Researcher: Which surface does this minibinder cover on its target, the DUF3558 domain-containing protein from Amycolatopsis?

Target sequence: MRRTLVLISASLLTLAACTTPNKGTPAPAGTTQSQAPPASSTDGVPKVTNPIDTARFKQAPCDTLTRAQIAELLGSEATSTPDLNAQSGPTCRWNVPEVSQASVSVTYIKANTAGLTAIYAKRNTTFPFFQPMESINGYPTVAYGLVDERSDGRCAIALGTSDQEVIDVAIAQSEKNIGKSDPCAAAHNVVSKVLDNLRKVN

Starting binder: MKVEELEMDFKDYDDFLKFVKARVSKKFISKVIKKTLKSFRKKHPKFQFGGFEFIMKLFFKDFRKMFIKEYKKYLKK

Structure prediction before any mutation:
């Protein structure tokens, strides 16, 4: 019901595999296999046709967002904290210490080599909160988590940068801004800035 | 109530997820989880966002302790 209004349509566009448009061909080839030999071809996982090489950002994850972008998002007093050895992968966190909980983080997930396929496979199990969002320039996005934390001003988005890689982009709004805007819309805007930077040729 | 306390012997994150799903009292369980996450983030300030599945497996012992403490408040009536 409530969840079904989440882009059920996205899973329906796989109609290419089902019904025949025209009667002509009983089942020549279409019905066979081919498109997704591996079991990972589970339904509705968006593909990334123009994979991004993120290697340089894994060496310097705080370059993922510029100082000007962070100043716009968090104010000019925001600080960055890199962690190249974070257990989930190279991470940068930007926050305004001792002012509020407001923050942005970006993590280049190293343990997941199956990209969004692994995230989708855990929908409704590990990630009961699971809401695909609008792709940005052909790069798919999903708001996800153990629980819906929007009422606490928090949202994390998995961004597919290739068929084998996801980047986690997460935000917390300042306490005074909780309830005034959708934190997942805010996180999606941050993902747009991340993609702008990832796609630039140095 | 007491039966529920005996069933809180979940050993890892996957057991925890099974516990939550079996008790899909949406408002109650979500509320407990949210309060637990709030306390957890205070204790682990580097655990702010993201990679939740990957990080939770490493910190599950602390999360479980905080969850059980919070859940028991709801069992007391």

Modeller: It covers part of a sheet and the neighbouring loops and helices, where the target's nonpolar Leu146 and Val147 lie among charged residues such as Lys122, Glu149 and Asp168. Every structure and outcome here is computed, not measured. Each trial is compared with the best design so far, the reference.

Researcher: Does K34H+L58F improve or worsen binding?

Modeller: It worsens predicted binding. In the reference, binder Lys34 in helix 3 lies against target Val147 and hydrogen-bonds to Ser151, while binder Leu58 in helix 4 meets target Gln87. The variant cannot be placed reliably, and neither swap can be blamed alone.

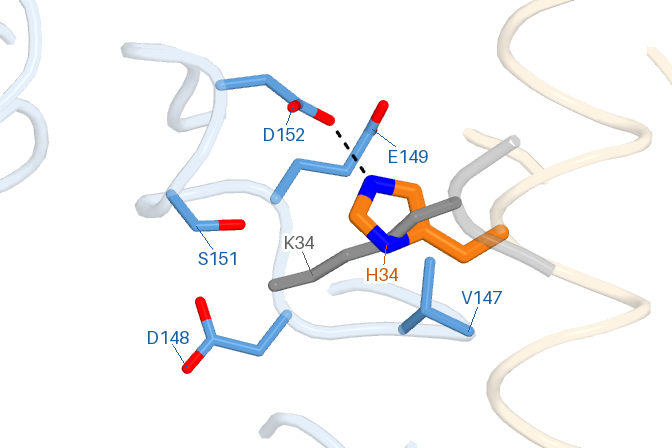
K34H near target Val147 and Ser151, with the old side chain gray, the new one orange and target residues blue. These views use one predicted model apiece and draw its polar contacts as dashes; a bond that most other predictions lack is treated as absent in the text.

Researcher: Does R41V+F54Y favour or disfavour binding?

Modeller: It is predicted to disfavour binding. Binder Arg41 in helix 3 forms a salt bridge with target Glu149, which valine cannot do. Binder Phe54 in helix 4 rests against target Ser88, Ile109 and Ala111, where tyrosine adds a hydroxyl. The new pose is uncertain, and the two effects cannot be separated.

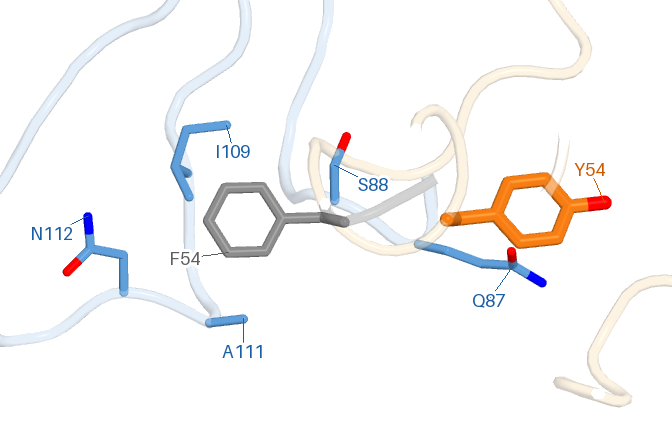
F54Y laid onto the earlier pose, near target Ser88, Ile109 and Ala111.

Researcher: Is K34S harmful or helpful to the complex?

Modeller: Harmful, by prediction. No dependable pose emerges, but serine is probably too short to replace the binder lysine's reach along target Val147 to Ser151.

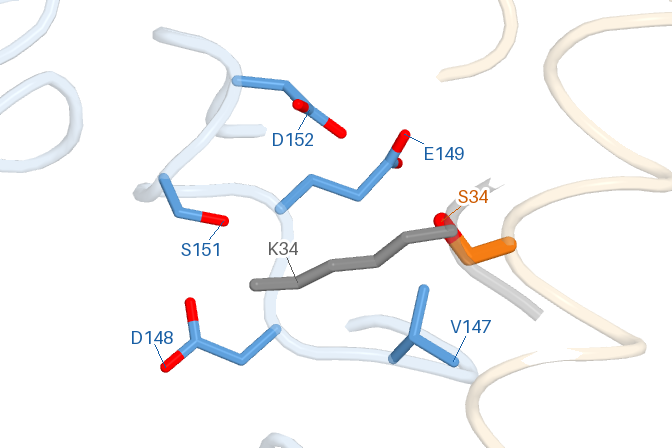
K34S beside target Val147, Ser151 and Asp152.

Researcher: Would you expect K34Y to destabilise the complex?

Modeller: Yes, I expect it does, and the binder's placement is again unresolved. With serine and tyrosine both falling short, I infer that this site suits lysine's flexible stem and charged tip, which a hydroxyl or ring cannot replace.

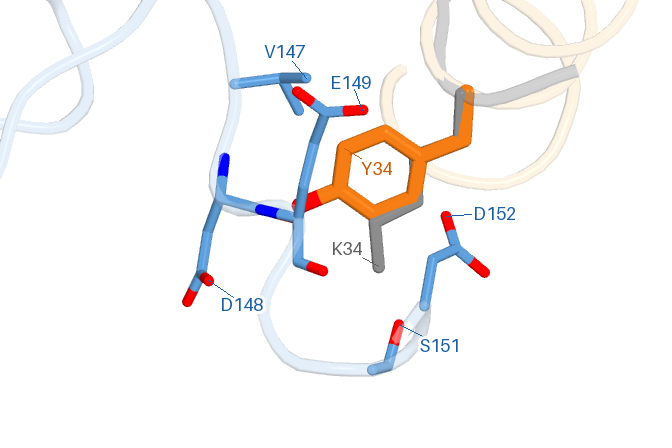
K34Y laid onto the earlier pose, beside target Val147 and Ser151.

Researcher: Consider R41E. Does it raise, lower or preserve binding?

Modeller: It lowers predicted binding. Binder Arg41 pairs with target Glu149 while touching the like-charged Arg154. Glutamate might suit Arg154 but repel Glu149, so the existing salt bridge seems to matter more, though there is no trustworthy pose to confirm that.

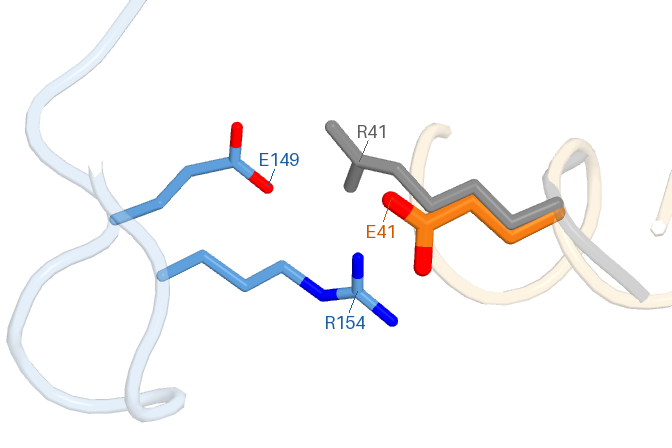
R41E laid onto the earlier pose, with target Glu149 and Arg154.

Researcher: Does Y13L+F49P improve or worsen binding?

Modeller: It improves predicted binding and becomes the reference. In binder helix 2, Leu13 gives up tyrosine's steady contact with target Thr126 and Leu146. In the binder loop, Phe49 touches target Ala170, whereas Pro49 meets Tyr144 and Ala156. The pose shifts: binder Gln48 gains a hydrogen bond to target Ser105, and binder Gly51 loses its backbone bond to target Asp168. Proline may stiffen the loop usefully, but neither swap is isolated here.

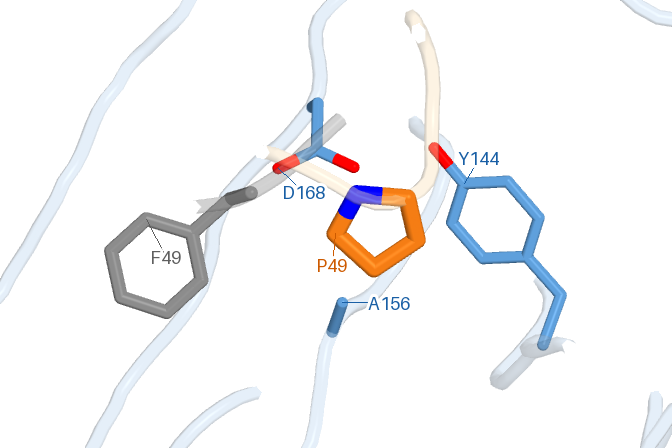
F49P near target Tyr144 and Ala156, with the old binder laid onto the new pose.

Researcher: Does R41M+F52W favour or disfavour binding?

Modeller: It strongly disfavours binding in the prediction, leaving no credible pose. Methionine cannot keep the salt bridge to target Glu149, and tryptophan may crowd the spot where binder loop residue Phe52 meets target Thr126 and Leu146. Either or both could be responsible.

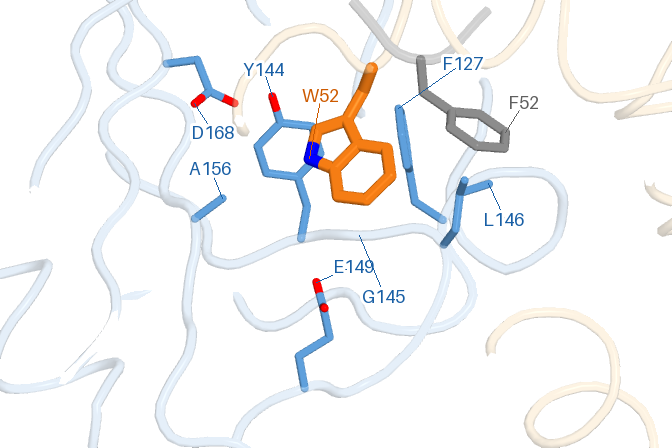
F52W near target Phe127, Tyr144 and Leu146.

Researcher: Is K46S harmful or helpful?

Modeller: Very helpful, as modelled, and it joins the reference. Binder loop residue Lys46 has a salt bridge to target Asp83, which Ser46 replaces with a hydrogen bond. The pose shifts, bringing binder Phe16 against target Leu146 and binder Lys34 against target Glu149, while binder Gln48 loses its bond to target Ser105. The shorter side chain may let the loop settle closer.

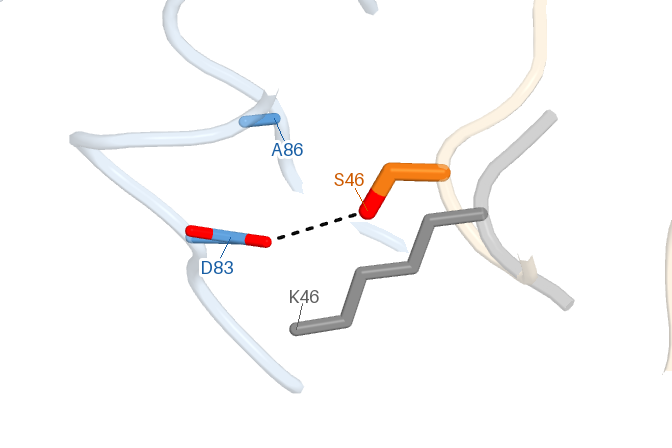
K46S beside target Asp83 and Ala86.

Researcher: Would you expect L37F to destabilise the complex?

Modeller: Yes, the predicted loss is large. Binder Leu37 in helix 3 only grazes target Leu146, Val147 and Glu149, whereas phenylalanine presses against them. The added contact does not explain the loss, though the ring may be too bulky here.

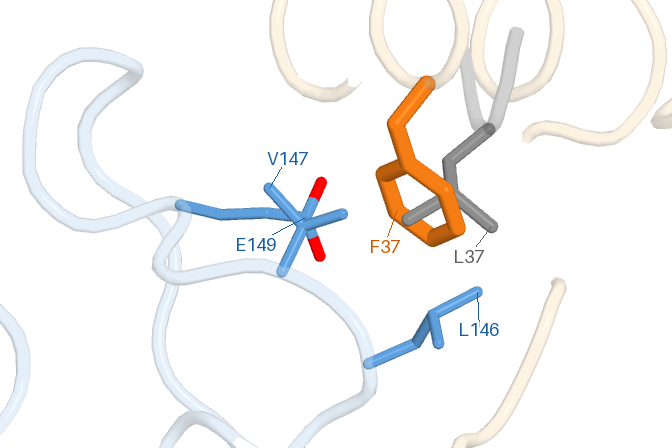
L37F beside target Leu146, Val147 and Glu149.

Researcher: Does E53F raise, lower or preserve binding?

Modeller: It sharply lowers computed binding. Binder loop residue Glu53 forms a salt bridge with target Lys122 and a hydrogen bond with Thr126. Phenylalanine touches these and Phe127 but makes neither bond, probably a poor exchange. Binder Phe54 also loses contact with target Gln87.

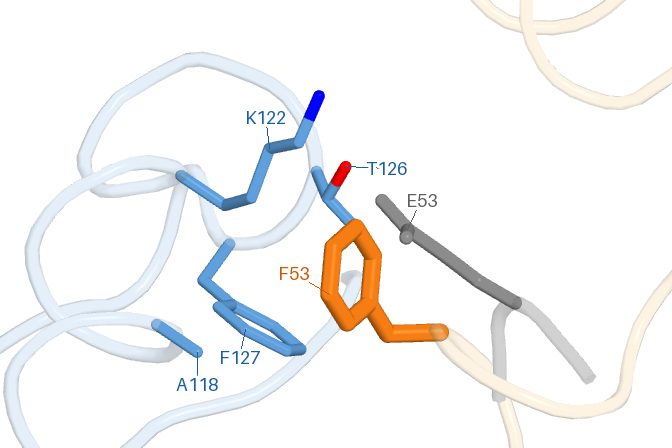
E53F near target Lys122, Thr126 and Phe127.

Researcher: Does F54E improve or worsen binding?

Modeller: It improves predicted binding and is carried forward. Binder Phe54 leans on target Gln87, which Glu54 merely brushes. Elsewhere, binder Asp14 gains a salt bridge to target Lys122 and a hydrogen bond to Thr126, and binder Lys21 bonds to the target's Thr125 backbone. Binder Phe16 leaves target Leu146, and binder Leu17 leaves target Thr125 and Thr126. The benefit may therefore be indirect, through these new polar contacts.

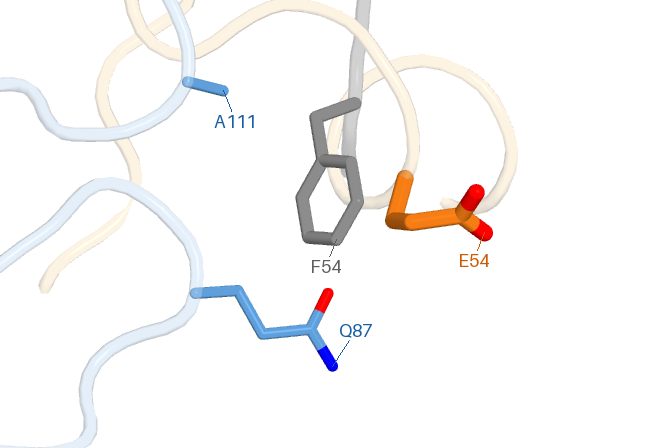
F54E near target Gln87 and Ala111.

Researcher: Does P49R favour or disfavour binding?

Modeller: It disfavours modelled binding. Binder Pro49 now sits against target Phe127 and Leu146. Arginine keeps Phe127, reaches Tyr144 and Ala156, and forms a salt bridge with Asp168, but both it and binder Phe47 lose target Leu146. That nonpolar contact, or proline's rigidity, seems worth more than the charge pair.

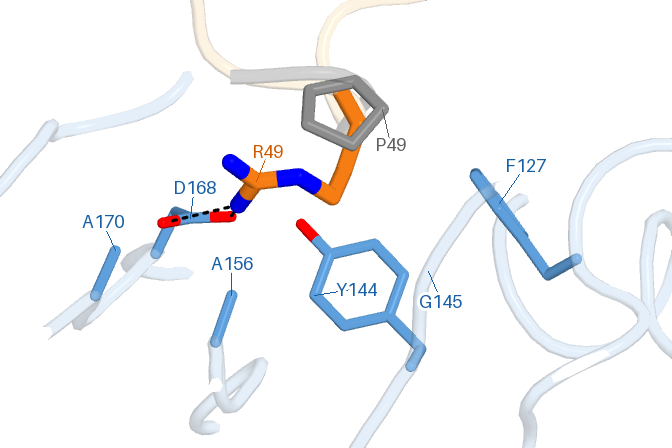
P49R near target Phe127, Tyr144 and Asp168, with the old binder laid onto the new pose.

Researcher: Is Q48T+G50M harmful or helpful?

Modeller: Neither; the prediction is roughly neutral, so the reference stays. In the binder loop, Thr48 keeps glutamine's contact with target Thr107 and Asp168 but trades hydrogen bonds with Ser88 and Ser105 for ones with Tyr144 and Asp168. Binder Met50 loses glycine's backbone bond to target Tyr144 while nestling among residues including Ile109, Ile119 and Val166. Gains and losses may cancel.

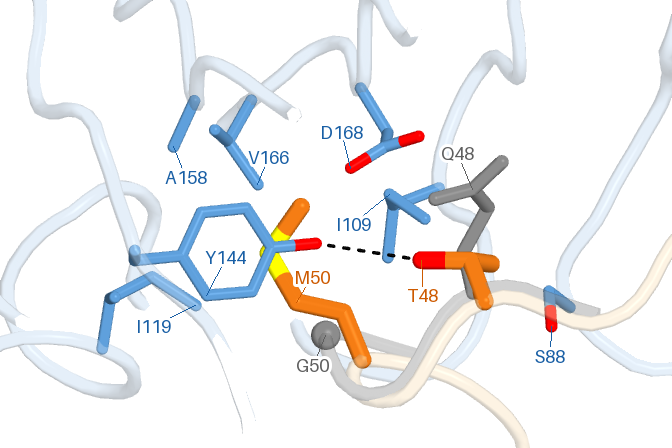
Q48T+G50M among target Ser88, Ile109, Ile119, Tyr144 and Asp168.

Researcher: Would you expect F52G to destabilise the complex?

Modeller: No, predicted stability stays about the same, and the reference is unchanged. Binder Phe52 now contacts target Asn112, Ala118, Ile119, Lys122 and Phe127, whereas glycine just skims Ala111. Binder Asp14 also loses its salt bridge to target Lys122. The contacts do not explain why so much can be spared.

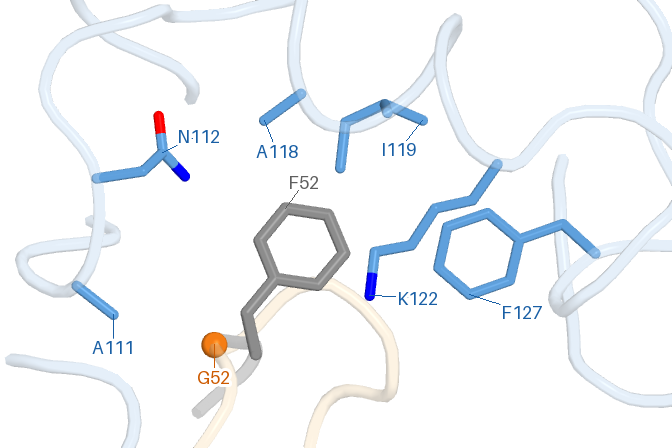
F52G near target Ala118, Ile119, Lys122 and Phe127.

Researcher: Consider L13Y. Does it raise, lower or preserve binding?

Modeller: It raises predicted binding and enters the reference. Binder Leu13 scarcely reaches target Thr126 and Leu146, while the restored tyrosine lies against both, probably thanks to its broad ring. Binder Lys21 loses its bond to target Thr125. This hints that F49P drives the earlier paired gain, although the pose has since changed.

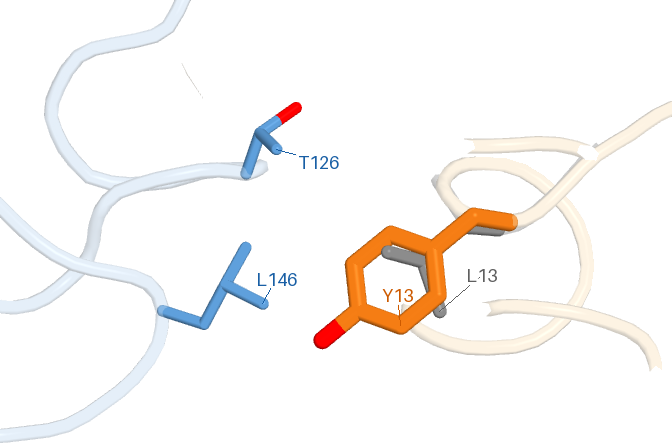
L13Y beside target Thr126 and Leu146.

Researcher: Does S30R improve or worsen binding?

Modeller: Neither; it looks neutral in the prediction and is not kept. Binder Ser30 in helix 3 hardly meets target Val147. Arginine rests against it, but a charged, flexible side chain probably gains little from a small nonpolar partner.

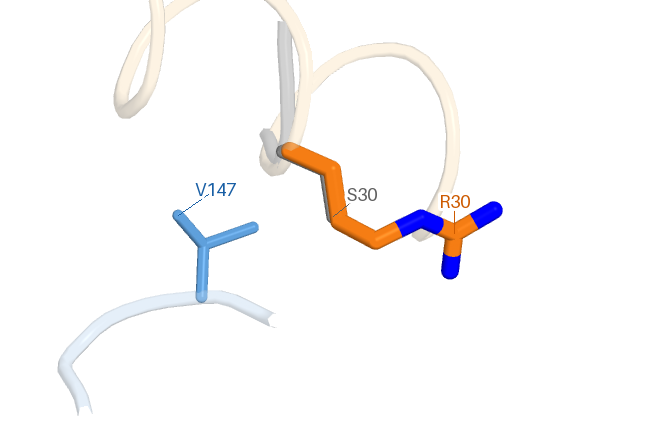
S30R beside target Val147.

Researcher: Which design is best overall?

Modeller: The one carrying K46S+F49P+F54E, predicted to bind far better than the start, with a confidently modelled interface.

Final binder: MKVEELEMDFKDYDDFLKFVKARVSKKFISKVIKKTLKSFRKKHPSFQPGGFEEIMKLFFKDFRKMFIKEYKKYLKK

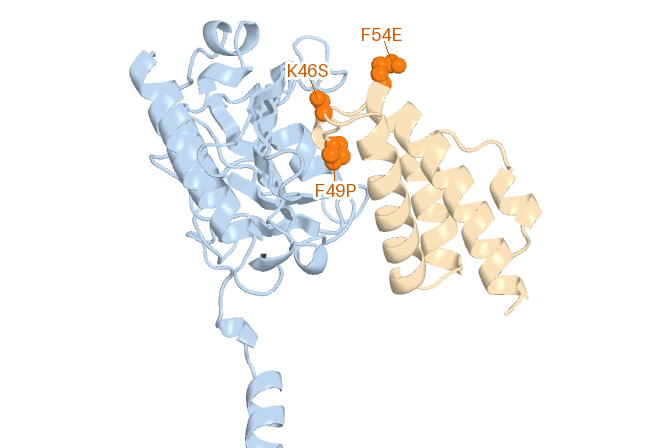
The whole final complex, with the target pale blue, the binder pale orange and side chains that differ from the start as orange spheres.

Researcher: What does this target want from a binder?

Modeller: The predictions favour nonpolar cover over target Leu146, supplied by binder Tyr13, Ile33, Phe47, Pro49, Met56 and Phe59. They favour long, positive side chains at binder positions 34 and 41, facing target Asp152 and Glu149. In the binder loop they prefer a small hydrogen-bonding serine at 46 and proline at 49. Glutamate is preferred over phenylalanine at 54, accompanied by binder Asp14 pairing with target Lys122.

They argue against phenylalanine at binder positions 37 and 53, arginine at 49, and the tested replacements of Lys34 and Arg41. Position 30 tolerates arginine and 52 tolerates glycine, so more contact alone is a poor guide to what the predictions favour.